Client: What is the target, and where does the binder sit?

Consultant: It is Elongator complex protein 6 from Ditrysia, possibly just one domain of it. The site combines helices and neighbouring loops, with hydrophobic patches among polar and acidic residues. All structures and outcomes here are computed predictions of the interface, not measurements.

Client: The target sequence is: MSIQKVSRERTRLFSTHADSVLTEGRYVRFCDNSITLSDWRFSKFIIYVPLASQDIVHCFRMSDIITSCLQLQKNISTNRIVVKEINGCDGSFIVNCVISYCIKQNSPLLIVSSHNSITHYHNVGLRMNHNLFKSCEAGVIHYFDFGDATLTNIMEYAESDQLLIDVLKNIEEMQRNHDTVNIIFDGITHLLDLQYTLQEVNKFCSEIIEIAAKSKNPFVIFHCNDVIEDDANHCLANLLSHKAQTVVEVENLSSGLSSDVSGHLTIKYPGNKFNEEHIHTVDMKPKKYLFKLFDRGVKLLAPGTV

The starting design, a 69-residue minibinder, is: MSILEELERYYERFEEEEDDMSEEEVMEMIRELKDLADYANSDERYEILKVIVFMMRRYRIRQRRRARR

This is the structural model for those sequences.
Amino acid sequence: MSIQKVSRERTRLFSTHADSVLTEGRYVRFCDNSITLSDWRFSKFIIYVPLASQDIVHCFRMSDIITSCLQLQKNISTNRIVVKEINGCDGSFIVNCVISYCIKQNSPLLIVSSHNSITHYHNVGLRMNHNLFKSCEAGVIHYFDFGDATLTNIMEYAESDQLLIDVLKNIEEMQRNHDTVNIIFDGITHLLDLQYTLQEVNKFCSEIIEIAAKSKNPFVIFHCNDVIEDDANHCLANLLSHKAQTVVEVENLSSGLSSDVSGHLTIKYPGNKFNEEHIHTVDMKPKKYLFKLFDRGVKLLAPGTV
Amino acid sequence: MSILEELERYYERFEEEEDDMSEEEVMEMIRELKDLADYANSDERYEILKVIVFMMRRYRIRQRRRARR
Repeated sequence: MSIQKVSRERTRLFSTHADSVLTEGRYVRFCDNSITLSDWRFSKFIIYVPLASQDIVHCFRMSDIITSCLQLQKNISTNRIVVKEINGCDGSFIVNCVISYCIKQNSPLLIVSSHNSITHYHNVGLRMNHNLFKSCEAGVIHYFDFGDATLTNIMEYAESDQLLIDVLKNIEEMQRNHDTVNIIFDGITHLLDLQYTLQEVNKFCSEIIEIAAKSKNPFVIFHCNDVIEDDANHCLANLLSHKAQTVVEVENLSSGLSSDVSGHLTIKYPGNKFNEEHIHTVDMKPKKYLFKLFDRGVKLLAPGTV
Repeated sequence: MSILEELERYYERFEEEEDDMSEEEVMEMIRELKDLADYANSDERYEILKVIVFMMRRYRIRQRRRARR
């Protein structure tokens, strides 16, 4: 068993379950002692500052704000969304909010991950007051470990494109049992590191969208990195953005980190010119938020009125 | 020894010895890396995966070059 110490920039104390605010999930850990997190995978808790209760309420509404910005509650034919982590900025909280939404709504979801284990998603879910394993047992949440499947594919000398086909078949299989099948591909740009070409990954993403459209009003989320110095990676992130109705960008502050703010969350609606028939023509302005990452969580800050 | 330090040693050994490694030796090293991944966090697991893919790709290229004769 390997024990890894988690470096902490700042420790927040949130003292009691009985006094818990809306979204803390009835659980806050007192952190006056060093806590070894390697065994529990607790590196990303949501930690609430007890001092500014109004700010805490804004943090608890993060999930609702994000799912509303992504239009997950609207009847959209195929809701195509890209979440871009700009130059390594951690945007995983966006995906985790969507997973939480699907569990709470009992909405069928396939999670395909290049790098995160099912246990990772489960542990994050516990901090968000839901049980992923239980939702998987109920047949609502499905998980495809693309990383582990790649290892198996290599060990059996199978063709690399067979793995892409297997993902598509998993979507179709789930569609036989559900009217709506939603899809998250977490780490789609990592496939470039797994010996797929830019063209192969781009075509694969188009095929996922095409197959997803066979069910009723699904969403498809591609969660990716956008690394400007890596031409193929940056090109793929741009190609994914052109497929999407909604583009989420998560980026660090240009001046570096401050004690109050970690980065920018920008949500754009580039759109739906003529490809989406019944689409709203109402101008959907970009939405911007500031956010703060903690060792154990994320806090979404309302933009100032300046 | 940390997981990433062990991974680095596998990578260095492969680069030094790959021309002399049999298929069985390459696959044994890959199996050892899969076992190492069982103890890894998500970031470490991803790094291990990249090394396995690199090793297998280099092995396949080497086998194709030998077979063209």

How do they meet?

Consultant: The binder's second and third helices lie against the target's Leu151, Ile154, Met155 and Leu194, while binder Tyr46 sits among the target's His115, His190 and Asp193. Every swap is in the binder, and each variant is compared with the parent, the best design so far.

Client: What happens with Arg31 to Ile and Ser42 to Arg?

Consultant: The predicted effect is neutral. Ile31 rests against the target's Met155, which Arg31 only grazes. Arg42 trades serine's hydrogen bond to target Asn116 for salt bridges with Glu85 and Asp90, a hydrogen bond to Ser92 and contact with His115. However, the binder shifts and its Tyr46 leaves His115, perhaps offsetting the gains.

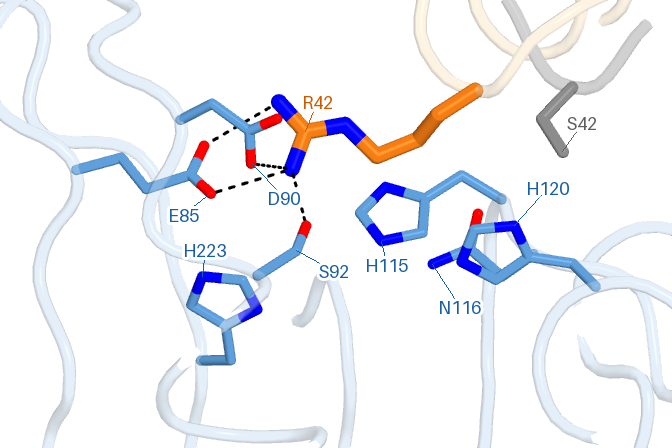
Ser42 to Arg, with the old side chain gray, the new one orange, and target residues including Glu85, Asp90 and Ser92 blue. Throughout, dashed lines are the polar contacts of just the one model drawn; the text goes by what most predictions agree on, which may be fewer bonds.

Client: And Glu23 to Phe with Arg60 to His?

Consultant: The predicted effect is negative, and the variant has no reliable placement. Phenylalanine cannot make Glu23's hydrogen bond to the target's Tyr157, while Arg60 only brushes Ile154 and Tyr157 to begin with. Either swap could be responsible.

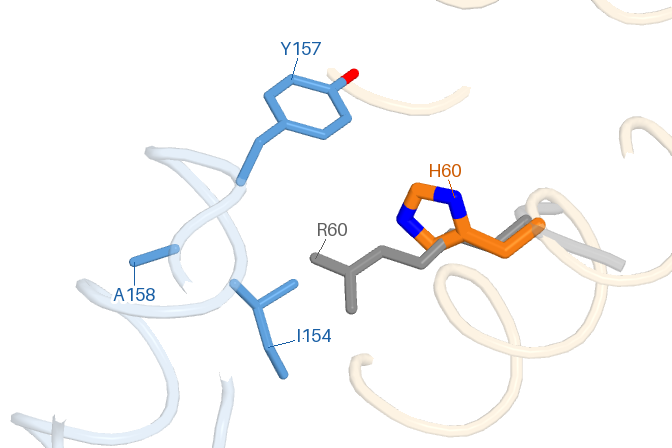
Arg60 to His, overlaid on the parent's pose, near target Ile154, Tyr157 and Ala158.

Client: What about Ser42 to Gln and Arg45 to Thr?

Consultant: This pair is also predicted to be negative, with no dependable pose. In the parent, Ser42 hydrogen-bonds to target Asn116 and Arg45 forms a salt bridge with target Asp145. Glutamine is longer and threonine uncharged, so both links may be disturbed.

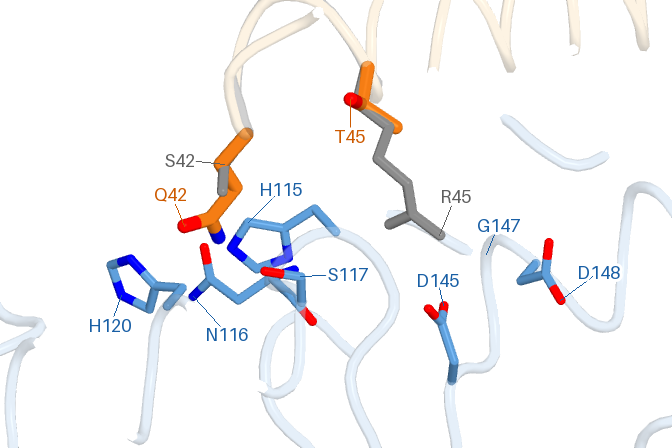
Ser42 to Gln and Arg45 to Thr, overlaid on the parent's pose, near target Asn116 and Asp145.

Client: Glu23 to Tyr, together with Lys34 to Asn?

Consultant: The prediction is negative, and the docking is uncertain. Tyrosine replaces the carboxylate that bonds to target Tyr157, and asparagine lacks the long carbon chain that Lys34 lays against target Leu151. Their effects cannot be separated.

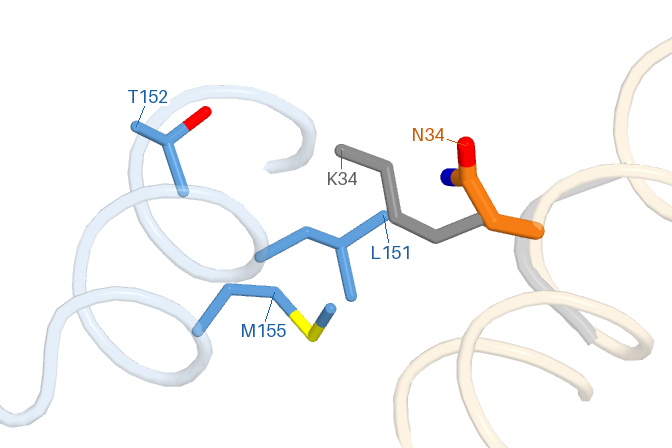
Lys34 to Asn, overlaid on the parent's pose, near target Leu151 and Met155.

Client: How does Glu44 to His fare?

Consultant: It comes out neutral. Neither side chain keeps a lasting contact with the target, although the modelled pose moves.

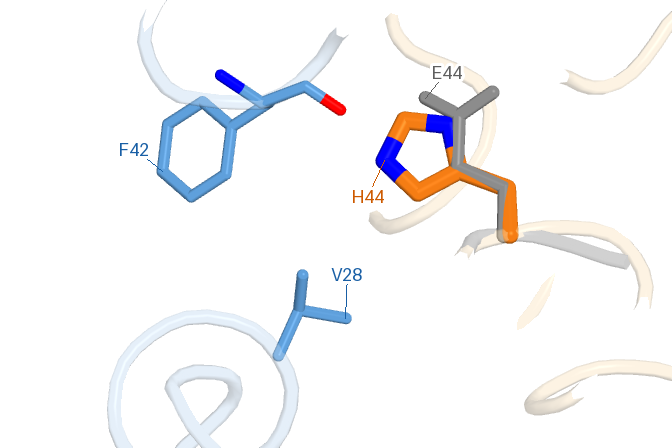
Glu44 to His, with the parent overlaid on the new pose, showing target Val28 and Phe42.

Client: And Lys34 to Tyr with Tyr46 to Pro?

Consultant: The predicted effect is negative, with no trustworthy pose. Tyr34 replaces a flexible chain beside target Leu151. Pro46 removes the ring that touches the target's His115 and His190 and hydrogen-bonds to Asp193, and proline may also distort the third helix.

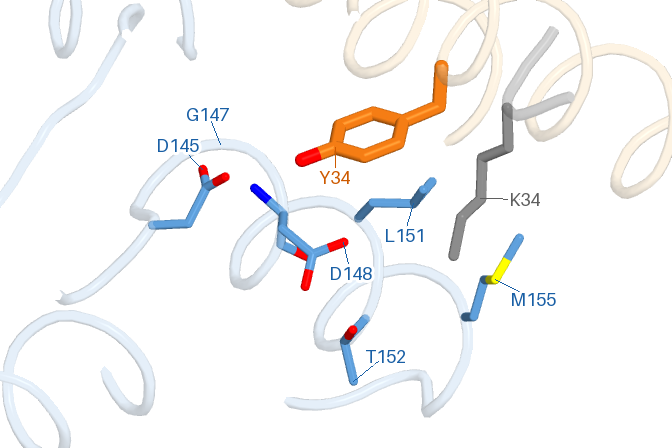
Lys34 to Tyr, near target Asp148, Leu151 and Met155.

Client: What does Ser42 to Asp do?

Consultant: Its predicted effect is strongly positive, and this variant becomes the parent. Serine hydrogen-bonds to target Asn116; aspartate nestles against Asn116 and Ser117, bonding to both the side chain and backbone of Ser117. A short carboxylate is a good acceptor for such a loop and plausibly anchors the helix.

As the binder resettles, its Tyr46 gains a hydrogen bond to the target's His190 backbone, and its Arg57 one to target Gln195. Binder Ile52 also picks up contact with target Ile154 as Val53 loses it.

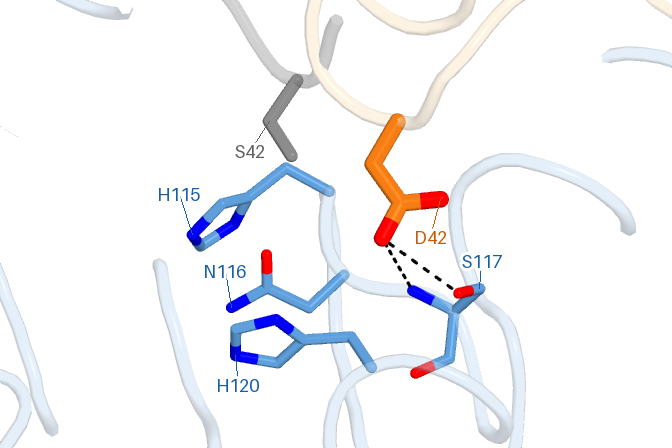
Ser42 to Asp, beside target His115, Asn116 and Ser117.

Client: What about Tyr46 to Glu?

Consultant: The predicted effect is strongly negative. Glutamate still touches the target's His115 and His190 and hydrogen-bonds to His190, but it puts a negative charge beside Asp193, formerly tyrosine's bonding partner. Repulsion and the missing ring are likely causes. The pose also shifts, and binder Ile30 leaves target Met155.

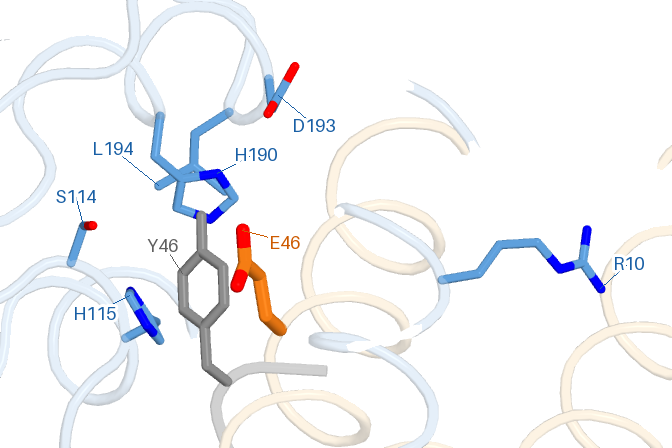
Tyr46 to Glu, among target His115, His190 and Asp193.

Client: Suppose we combine Asp42 to Pro, Tyr46 to His, Arg60 to His and Arg64 to Lys?

Consultant: Together they have a large negative predicted effect. Pro42 loses the bonds to target Ser117. His46 keeps a hydrogen bond to target Asp193 and touches His190 and Leu194, but loses His115. His60 gives up arginine's hold on the target's Ile154 backbone and Tyr157, and position 64 makes no lasting contact either way. No single loss can take the blame.

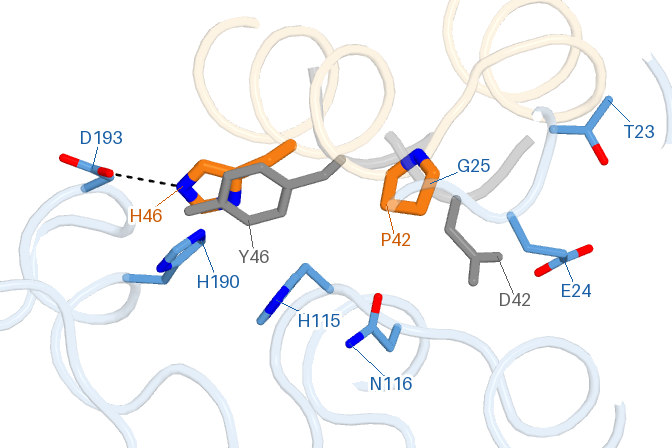
Tyr46 to His and Asp42 to Pro, with target His115, Asn116, His190 and Asp193.

Client: And Arg57 to Leu?

Consultant: The predicted effect is neutral. Leucine stays against target Gln195 without arginine's hydrogen bond, suggesting that bond is dispensable. In the shifted pose, binder Glu8 meets target Phe14 and binder Tyr46 meets Leu194, for no net gain.

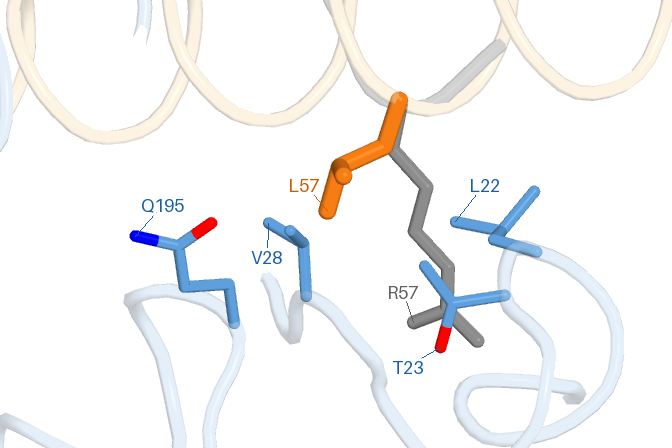
Arg57 to Leu, with the parent overlaid on the new pose, showing target Gln195.

Client: How about Tyr11 to Asn and Lys50 to Glu?

Consultant: The prediction is strongly negative. Position 11 makes no stable target contact, whereas Lys50 lies against target Asp193 and Glu50 brings a like charge there. Repulsion is a plausible cause, echoing Glu46, though Asn11 could also affect the binder's fold.

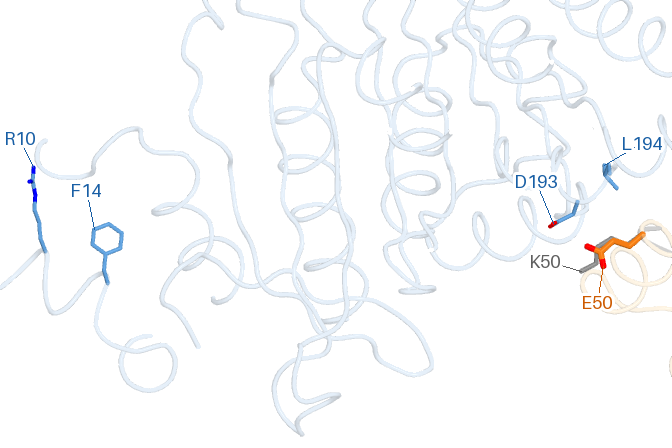
Lys50 to Glu, near target Asp193 and Leu194.

Client: Glu8 to Gln with Arg45 to Lys?

Consultant: That pair is predicted to be neutral. Position 8 has no persistent contact before or after. Lys45 loses arginine's salt bridge to target Asp145, and binder Ile30 slips off target Met155, so neither contact seems essential here.

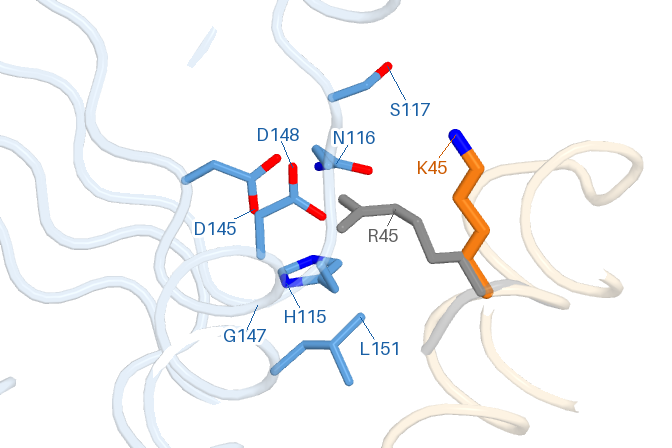
Arg45 to Lys, near target Asp145 and Asp148.

Client: What follows from Ala37 to Arg and Asp43 to Tyr?

Consultant: A positive predicted effect, so both swaps enter the parent. Ala37 scarcely reaches target Leu151; arginine lies along it and forms a salt bridge with Asp148, suiting a spot where hydrophobic and acidic residues adjoin. Position 43 holds no target contact, making Arg37 the likelier contributor, though it is not tested alone. The pose shifts, costing binder Ile30 its contact with target Met155 and binder Arg57 its hold on Gln195.

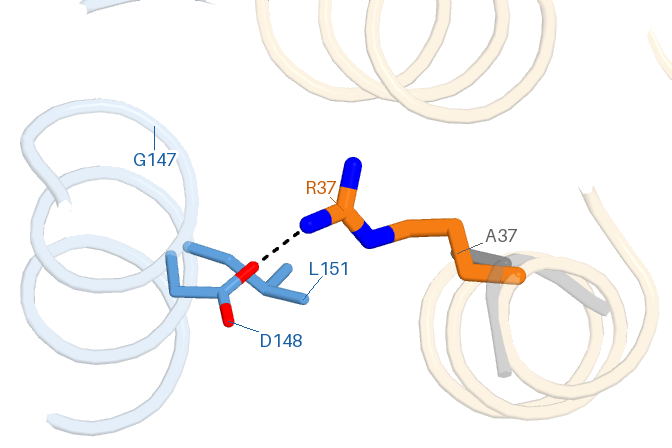
Ala37 to Arg, with the parent overlaid on the new pose, beside target Asp148 and Leu151.

Client: And Phe54 to Tyr?

Consultant: Neutral is the prediction. Neither ring engages the target consistently, and the added hydroxyl finds no lasting partner there.

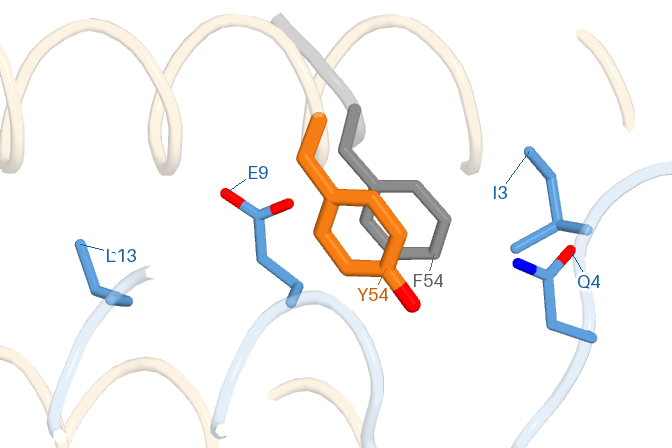
Phe54 to Tyr, with target Ile3, Gln4, Glu9 and Leu13.

Client: What about Phe54 to Ile with Tyr59 to Asn?

Consultant: The predicted effect is positive, and both are carried forward. Neither position has a stable target contact before or after, so direct contacts do not explain it. Elsewhere, binder Ile30 and Lys34 gain target Met155 and Val53 gains Ile154, while binder Glu23 loses its bond to Tyr157 and Met27 leaves Met155 and Tyr157. The benefit may be indirect.

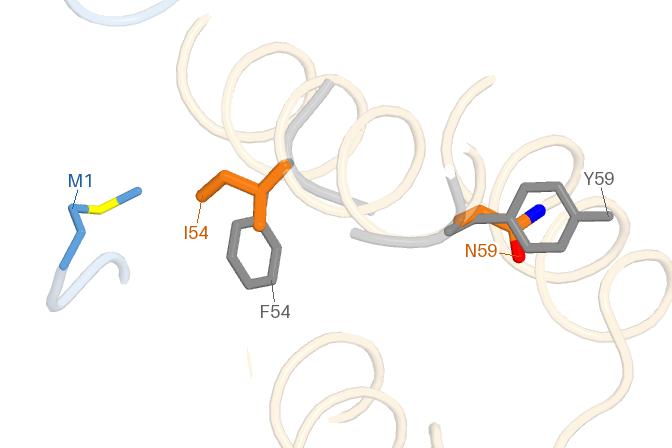
Phe54 to Ile and Tyr59 to Asn, with the parent overlaid on the new pose, showing target Met1.

Client: And Ile30 to Ala, Asp35 to Ala, Tyr46 to Phe and Arg57 to Leu?

Consultant: The combined predicted effect is positive, giving a new parent. Ala30 still touches target Met155, and position 35 remains out of contact. Phe46 gives up tyrosine's hydrogen bonds but keeps the target's His115, His190 and Leu194 and fits against Ser114 and Asp193, suggesting the ring matters more than the hydroxyl. Leu57 meets target Ile154 and Gln195, where arginine has no lasting contact in this parent.

Binder Glu23 and Met27 recover their contacts, while Lys34 leaves target Met155 and Val53 leaves Ile154. Leu57 alone is neutral in an earlier parent, and no single swap can be credited here.

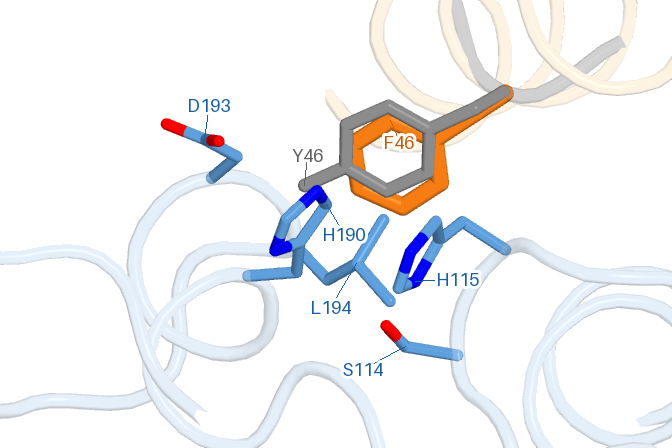
Tyr46 to Phe, with the parent overlaid on the new pose, among target Ser114, His115, His190, Asp193 and Leu194.

Client: What of Glu23 to Asp, Asp42 to Glu, Arg45 to Pro and Leu57 to Ala?

Consultant: The predicted effect is strongly negative. The shorter Asp23 loses its hydrogen bond to target Tyr157. Glu42 keeps the charge but loses the target's Asn116 and Ser117, hinting that length matters. Pro45 removes arginine's salt bridge, by now with target Asp148, and may bend the helix. Ala57 no longer reaches target Ile154 or Gln195. Any of these could contribute.

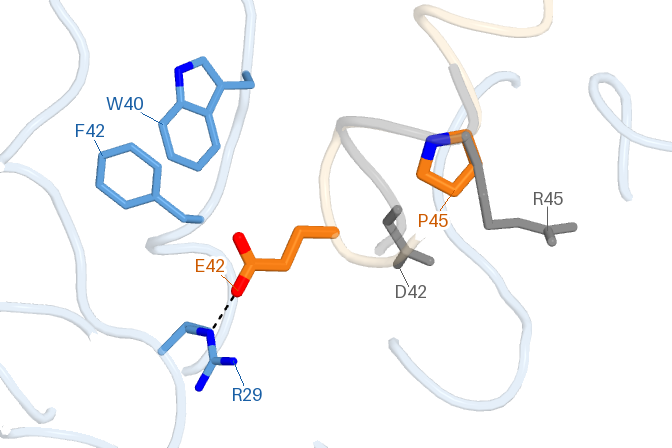
Asp42 to Glu and Arg45 to Pro, with the parent overlaid on the new pose, showing target Arg29, Trp40 and Phe42.

Client: Which design is best overall?

Consultant: The parent carrying Ala30, Ala35, Arg37, Asp42, Tyr43, Phe46, Ile54, Leu57 and Asn59. Its modelled interface is confident, and the predicted effect relative to the start is strongly positive. Its sequence is: MSILEELERYYERFEEEEDDMSEEEVMEMARELKALRDYANDYERFEILKVIVIMMLRNRIRQRRRARR

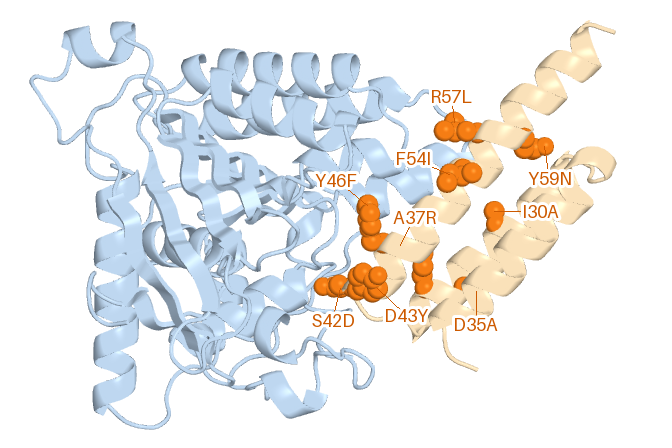
The whole final complex, with the target pale blue, the binder pale orange, and side chains differing from the start as orange spheres.

Client: So what does this target want from a binder?

Consultant: The predictions most clearly favor aspartate at binder position 42, bonded to target Ser117. They also favor an uncharged ring, phenylalanine or tyrosine, at 46, against the target's His115 and His190.

In the best model, the binder's hydrophobic Met27, Ala30, Leu49, Ile52, Val53, Met56 and Leu57 cover the target's Leu151, Ile154, Met155 and Leu194, though most are never varied. Around them, binder Arg37 and Arg45 pair with target Asp148, Arg64 pairs with Glu159, and Glu23 and Arg60 hold the region around Tyr157.

The predictions disfavor acidic side chains at 46 and, less certainly, 50, both beside target Asp193. Proline at 42, 45 or 46 and replacements for Glu23 also look risky, although that evidence comes only from combined swaps.